Mutating a nanobody against a halobacterial output domain protein

The target is a halobacterial output domain-containing protein from Halobacteriales.

Target sequence: MDDYERVPVGDWSDVTEHLRELAEDGEVSESDEGIEITVGNATFLVTRDGRVSAEMPLHDFEDGEVEVLYFDHDRGAVRVENGDRSYEFRAPS

Starting nanobody: EVQLVESGGGVVQPGGSLRLSCVASRITVGKISMAWYRQTPGNQRDWLATIMRLGSTKYADSVKGRFTVSRDNAKNTVYLQMNSLRPEDTALYYCRDEVRGYWGQGTLVTVSS

The predicted pose of the binder on its target:
């Protein structure tokens, strides 16, 4: 089944730590209100108030009121779920 | 200190157009995601559009096809081009530094015949 680690957006230091790990050598811009990572030609943004945006070569994603992120660092992925929808950002390698 | 200053609001007739500007200081708009929001009567602040660090743009369904977000990195400015304006677009419009959570003070747009 899923090996994703569940990280509530309210646990902000955990969110930023996980996203920094996901970004590896990529660019990170971070504050108490938001964090944005850029890896190659992909960008993932999450704000403390729960807006998520992703910029990828083949896929786009945008959602508000996100409460939880799911990380799988072995796959370099973070998953976003909203009701019956889910989206997975996969950091390019 | 980061400052975001919106301008370009005004009174316009339905079907008209306006271009809003957001001039930033002490941040570089081309290196982070910047967004536009609006606040309608009833104290709602709604997301409208985002321009991401690498240039990709996202829009709320309510404005898609009518509004265009863009930026001019040399002028450190983000724009919102608003076409086919409707009375329900009447609102206070804000730009936001999505990473730092900084808001401008807003520029008022009134769409009225």
């Amino acid at each position: 089944m899923d090996d994703y680690e569940r990280v509530p957006v309210g646990d902000w230091s955990d969110v930023t730590e996980h996203l920094r790990e996901l970004a590896e050598d990529g660019e990170v811009s971070e504050s108490d209100e938001g964090i944005e990572i850029t890896v190659g030609n992909a960008t993932f943004l999450v704000t403390r108030d729960g807006r998520v945006s992703a910029e990828m070569p083949l896929h786009d994603f945008e959602d508000g009121e996100v409460e939880v992120l799911y990380f799988d660092h072995d796959r370099g992925a973070v998953r976003v779920e909203n009701g019956d929808r889910s989206y997975e950002f996969r950091a390019p390698s | 200190e980061v400052q975001l200053v919106e301008s370009g609001g005004g009174v316009v007739q339905p079907g008209g157009s306006l271009r809003l500007s957001c001039v930033a200081s002490r941040i570089t708009v081309g290196k982070i995601s910047m967004a536009w929001y609006r606040q309608t009567p009833g104290n709602q602040r709604d997301w409208l559009a985002t321009i991401m660090r690498l240039g990709s743009t996202k829009y709320a369904d309510s404005v898609k096809g009518r509004f265009t977000v863009s930026r001019d990195n040399a002028k450190n400015t983000v724009y919102l081009q608003m076409n086919s304006l409707r009375p329900e677009d009447t609102a206070l419009y804000y730009c936001r530094d999505e990473v730092r959570g900084y808001w401008g003070q807003g520029t008022l747009v009134t769409v009225s015949s």

Every structure here is computed, and the effect of each mutation is inferred from the modelled interface rather than measured.

1. We begin with R53L, numbering residues sequentially along each chain. Arg53, in the nanobody's CDR2 loop, lies against the target's Glu27 and forms a salt bridge with it. Predicted binding is greatly reduced, and the variant finds no reliable position on the target. Leucine cannot pair with a carboxylate, which may matter in this particular sequence.

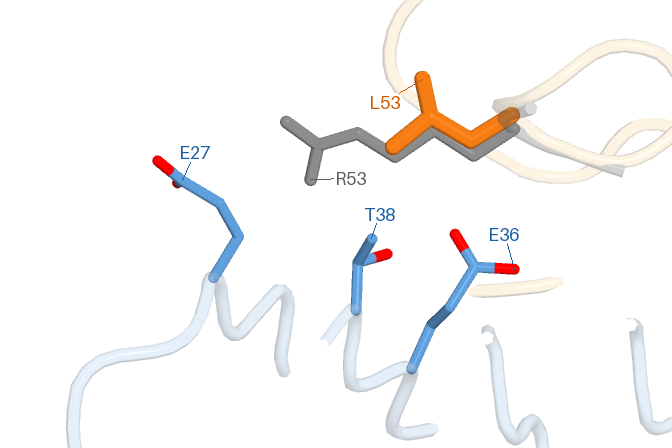
R53L overlaid on the reference pose, with the old side chain in gray, the new one in orange, and target residues Glu27, Glu36 and Thr38 in blue. The close-ups each come from a single predicted structure, whose polar contacts are dashed; a bond that most other predictions lack is treated as absent in the text.

2. Next comes S33E/R100Y. Ser33 in CDR1 hydrogen bonds to the target's Glu36, while Arg100 in CDR3 only grazes its Ser29, Ser31 and Glu33. The pair sharply reduces predicted binding and leaves the complex uncertain. Repulsion between the new glutamate and Glu36 is plausible, although we cannot separate the two mutations.

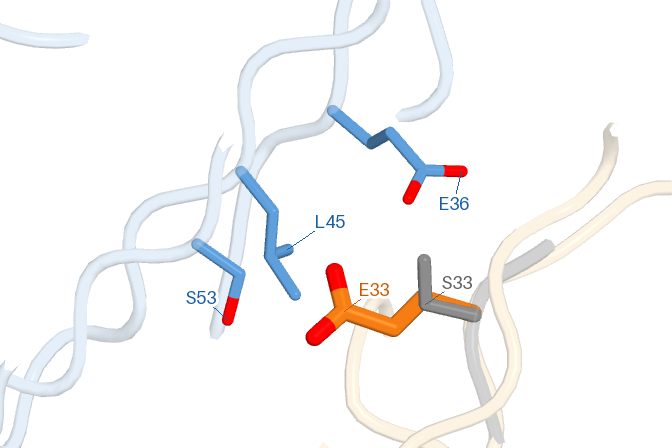
S33E superimposed on the reference pose, near target residues Glu36, Leu45 and Ser53.

3. L54I alters a CDR2 leucine that rests against the target's Thr38, Asn41, Ala42 and Glu55, with a backbone hydrogen bond to Glu55. Predicted binding is reduced, and no dependable arrangement emerges. Isoleucine is the same size but branches closer to the backbone, which may crowd this turn.

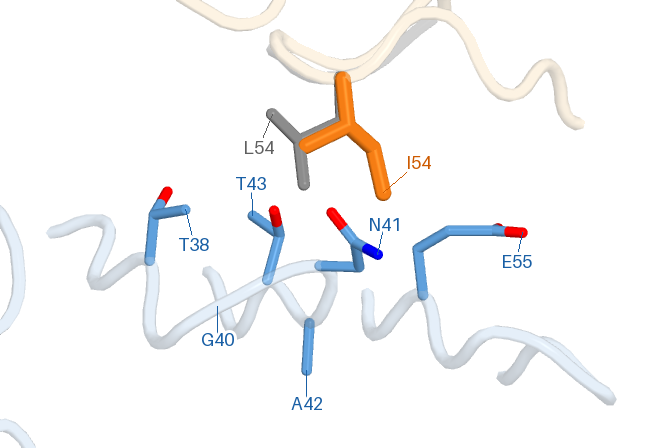
L54I among target residues including Thr38, Asn41, Ala42 and Glu55.

4. Also in CDR2, K58F replaces a lysine that forms a salt bridge with the target's Asp60 and a hydrogen bond to its Ala54 backbone. Here predicted binding improves, and this variant becomes the reference. Phe58 lies across target residues Ser53, Asp60, Phe61 and Glu62, while the binder's Arg53 and Leu54 lose some packing. A broad ring covering these strands seems to be worth more than the lysine's polar bonds.

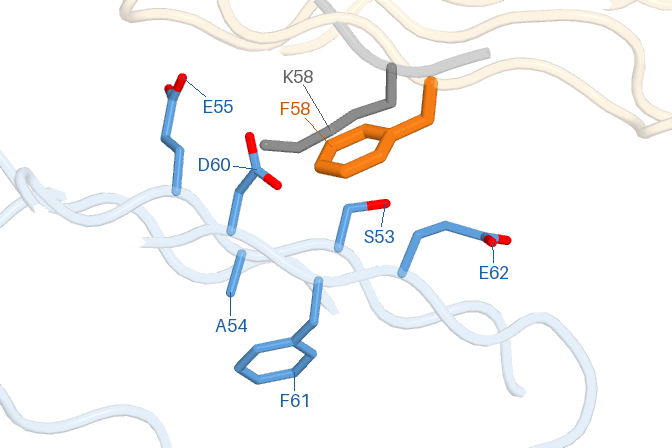
K58F with target residues including Ser53, Ala54, Asp60, Phe61 and Glu62.

5. On that background we have I32T/R53L. Ile32 in CDR1 just brushes the target's Glu36, while Arg53 pairs with its Glu27, touches Thr38 and makes a backbone hydrogen bond to Glu55. Predicted binding is improved, and both mutations are carried forward. Leu53 now leans on Glu36, Thr32 remains peripheral, and the binder's Arg96 regains a salt bridge to target Asp49 seen in the starting design. Compared with variant 1, the leucine has both Thr32 and Phe58 for company, so its effect may depend on either.

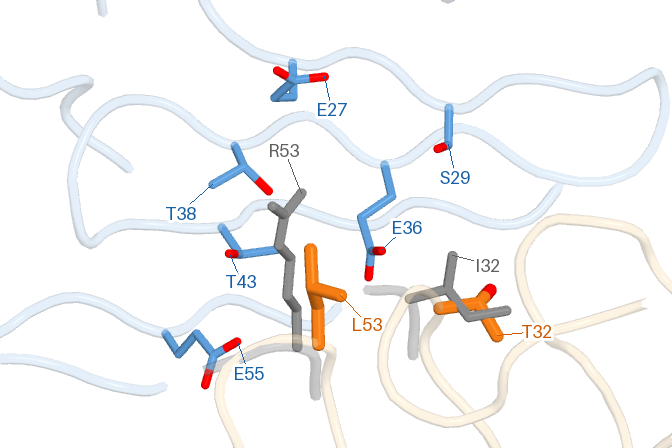
I32T/R53L beside target residues including Glu27, Glu36, Thr38 and Glu55.

6. S56L changes a CDR2 serine that hydrogen bonds to the target's Glu55 through both backbone and side chain. The reduction in predicted binding is large, with no trustworthy placement of the nanobody. Leucine lacks the hydroxyl, and its bulk probably pushes the carboxylate away from the loop.

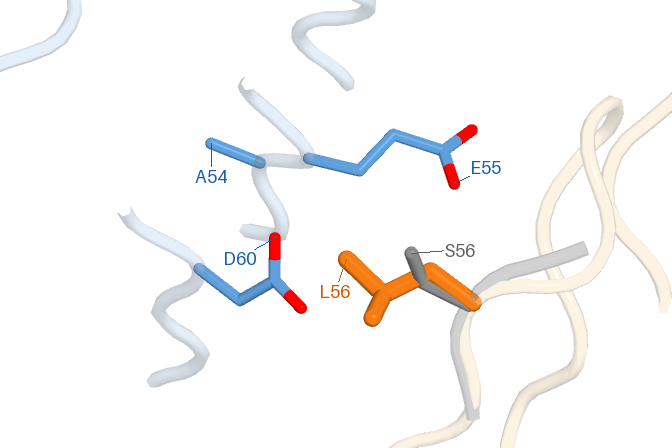
S56L laid onto the reference pose, with target residues Ala54, Glu55 and Asp60.

7. In CDR3, G101L adds a side chain where glycine only skims the target's Glu33. Predicted binding is much reduced, and the complex is poorly defined. So faint a contact does not explain this; perhaps the loop needs glycine's small size or backbone freedom.

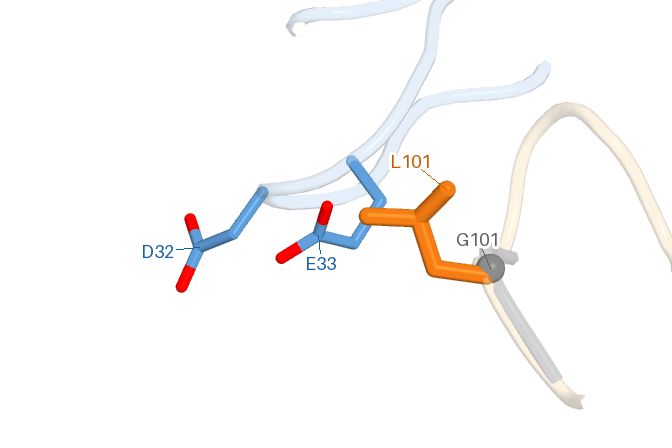
G101L overlaid on the reference pose, near target residues Asp32 and Glu33.

8. Now consider S33Y/V99P. The binder's Ser33 hydrogen bonds to target Glu36. Its Val99 sits against the target's Ser29 and Glu36, and uses its backbone to bond with Ser31 and the backbone of Gly34. Together they strongly reduce predicted binding, leaving no credible pose. Proline has no amide hydrogen to donate, and tyrosine may be too large for the serine's place, so either could be responsible.

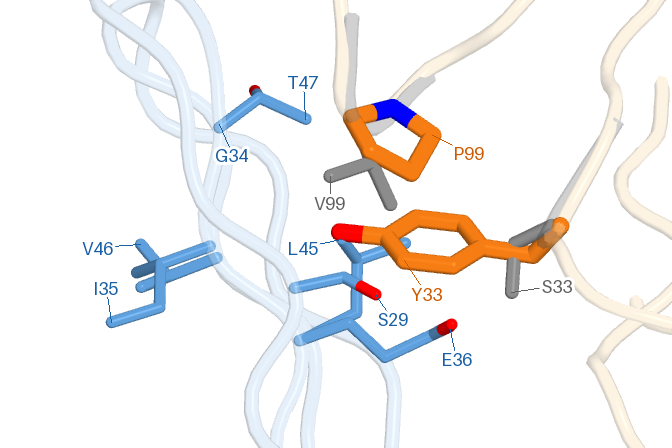
S33Y/V99P superimposed on the reference pose, with target residues including Ser29, Gly34, Glu36 and Leu45.

9. F58M puts a flexible chain in place of the ring covering the target's Ser53, Asp60, Phe61 and Glu62. Predicted binding is greatly reduced, and the new contacts cannot be assigned. Methionine is also hydrophobic, which suggests that greasiness alone is insufficient here.

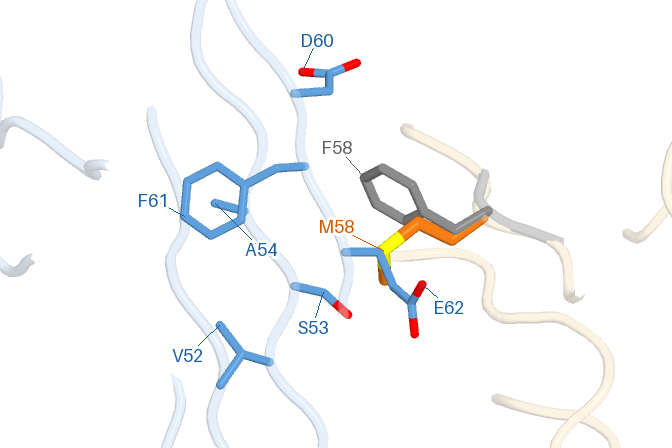
F58M laid onto the reference pose, facing target residues including Ser53, Asp60, Phe61 and Glu62.

10. F58I exchanges the same ring, on the same target patch, for a compact, branched side chain. This too brings a large reduction in predicted binding, without a settled pose. Isoleucine presumably offers neither phenylalanine's flat face nor the polar bonds of the original lysine.

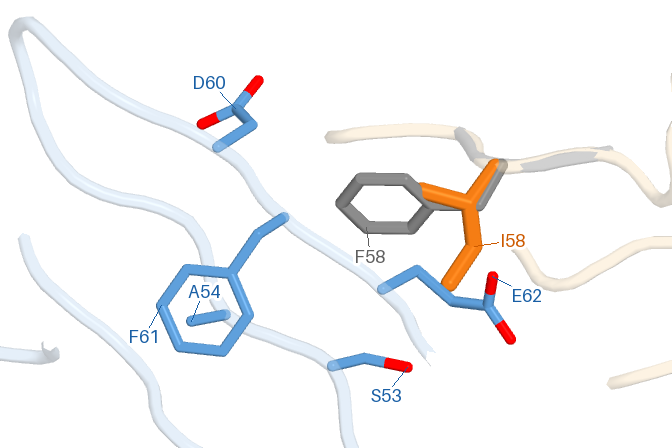
F58I overlaid on the reference pose, with target residues Ser53, Ala54, Asp60, Phe61 and Glu62.

11. R100T shortens the CDR3 arginine that lightly touches the target's Ser29, Glu30, Ser31 and Glu33. Predicted binding is severely reduced, and the nanobody's placement becomes uncertain. Those glancing contacts offer little explanation, though threonine's branching near the backbone might disturb the loop.

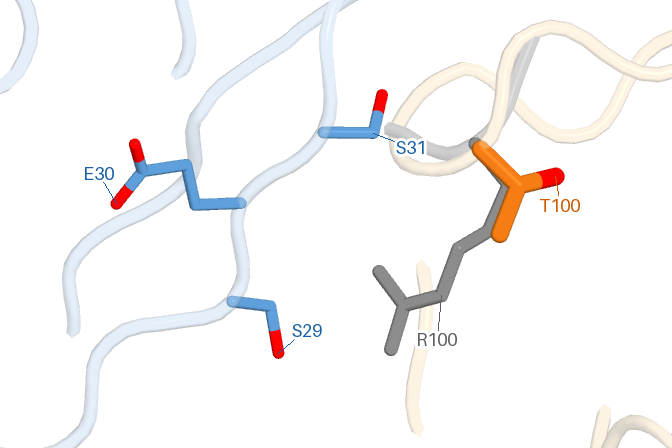
R100T superimposed on the reference pose, beside target residues Ser29, Glu30 and Ser31.

12. E98L removes the charge from a CDR3 residue resting on the target's Thr47. We see improved predicted binding, so the mutation joins the reference. Leu98 reaches both Leu45 and Thr47 on the target; the binder's Val99 also picks up Glu30, while its Phe58 lets go of Ser53. This fairly nonpolar patch probably suits leucine better than a carboxylate, which is costly to strip of water.

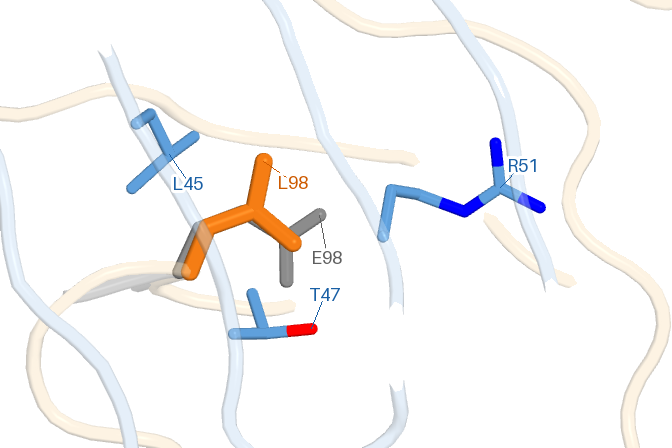
E98L with target residues Leu45, Thr47 and Arg51.

13. R96E reverses the charge of the CDR3 arginine that pairs with the target's Asp49. Predicted binding is sharply reduced. Glu96 makes no lasting contact with the target, and the binder's Leu98 slips off Thr47. The salt bridge may therefore also help hold the neighboring packing in place.

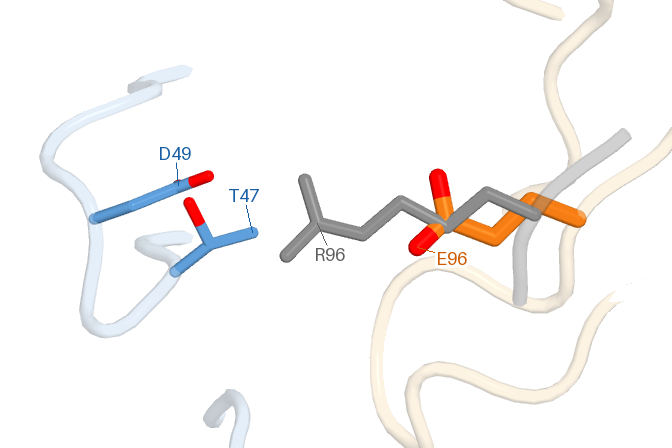
R96E near target residues Thr47 and Asp49.

14. T32I/F58Y restores isoleucine where threonine grazes the target's Glu36, and adds a hydroxyl to the ring lying on its Asp60, Phe61 and Glu62. The result is greatly reduced predicted binding. Ile32 has no persistent partner, and Tyr58 hydrogen bonds to the target's Ala54 backbone, keeping Asp60 and Glu62 but losing Phe61. The hydroxyl may displace the ring, or Thr32 may matter indirectly; this variant cannot tell us which.

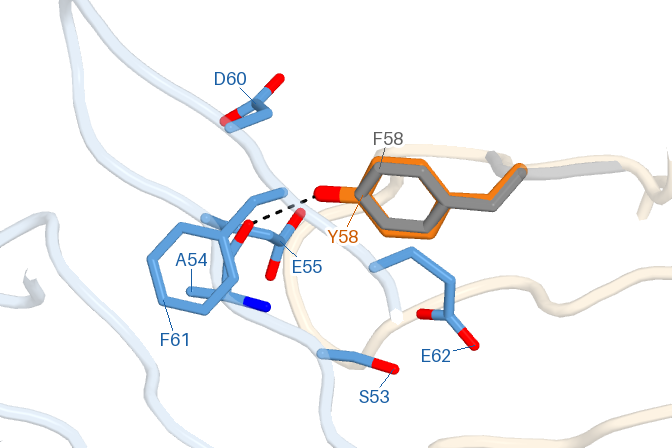
F58Y among target residues including Ala54, Asp60, Phe61 and Glu62.

15. R100F introduces a ring where the arginine now brushes the target's Ser31 and Glu33. Predicted binding is essentially unchanged, and the reference keeps Arg100. Phe100 settles against Ser31, while the binder's Val99 loses target Glu30. Positive charge thus appears dispensable here, pointing to size or shape as threonine's problem.

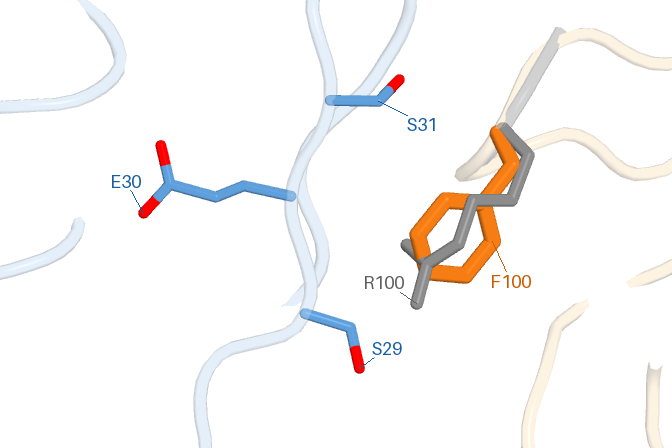
R100F beside target residues Ser29, Glu30 and Ser31.

16. L54R brings a charge to the CDR2 position contacting the target's Asn41, Ala42 and Glu55. It leaves predicted binding about unchanged, so Leu54 stays. Arg54 hydrogen bonds to the side chain and backbone of Asn41 and keeps the backbone bond to Glu55, but gives up Ala42. New polar bonds may offset lost packing, and arginine, like leucine, is unbranched next to the backbone.

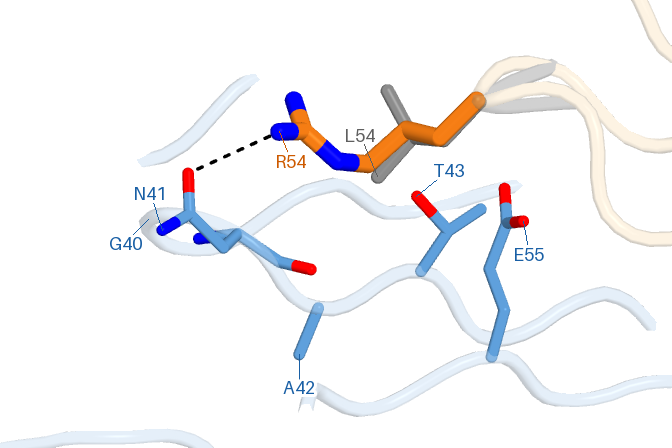
L54R with target residues including Asn41, Ala42 and Glu55.

The best design overall is variant 12, carrying I32T/R53L/K58F/E98L, with predicted binding greatly improved over the start and a confidently modelled interface.

Final sequence: EVQLVESGGGVVQPGGSLRLSCVASRITVGKTSMAWYRQTPGNQRDWLATIMLLGSTFYADSVKGRFTVSRDNAKNTVYLQMNSLRPEDTALYYCRDLVRGYWGQGTLVTVSS

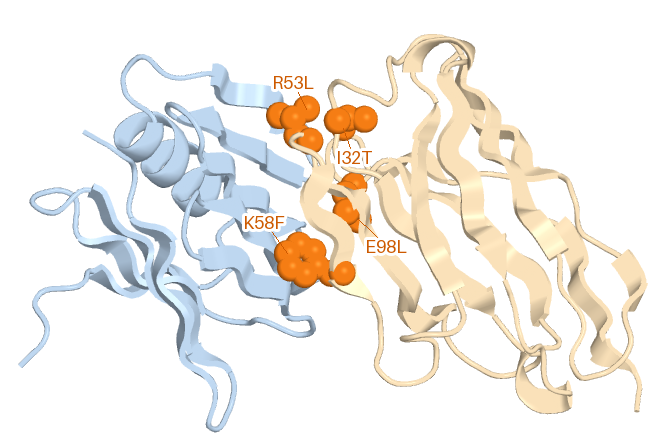
The whole final complex, with the target in pale blue, the nanobody in pale orange and the mutated side chains as orange spheres.

So what does this target want? The predictions favor a binder that lays nonpolar side chains on its strands while keeping specific partners for its acidic residues. Phenylalanine at binder position 58 covers the target's Asp60 through Glu62, and leucine at 98 covers Leu45 and Thr47. The binder's Ser33 and Ser56 offer small hydrogen bond donors to Glu36 and Glu55, and its Arg96 supplies a positive charge for Asp49.

Binder residues Trp47 and Met52 add packing, though neither is tested, and Val99 contributes both packing and backbone bonds. Thr32 and Leu53 are supported only as a pair, alongside Phe58. Position 54 accepts leucine or arginine, and position 100 arginine or phenylalanine.

The predictions argue against isoleucine at 54, threonine at 100, methionine or isoleucine at 58, leucine at 56 or 101, and a negative charge at 96. Glutamate or tyrosine at 33, proline at 99 and tyrosine at 58 also deserve caution, although each appears only with another mutation.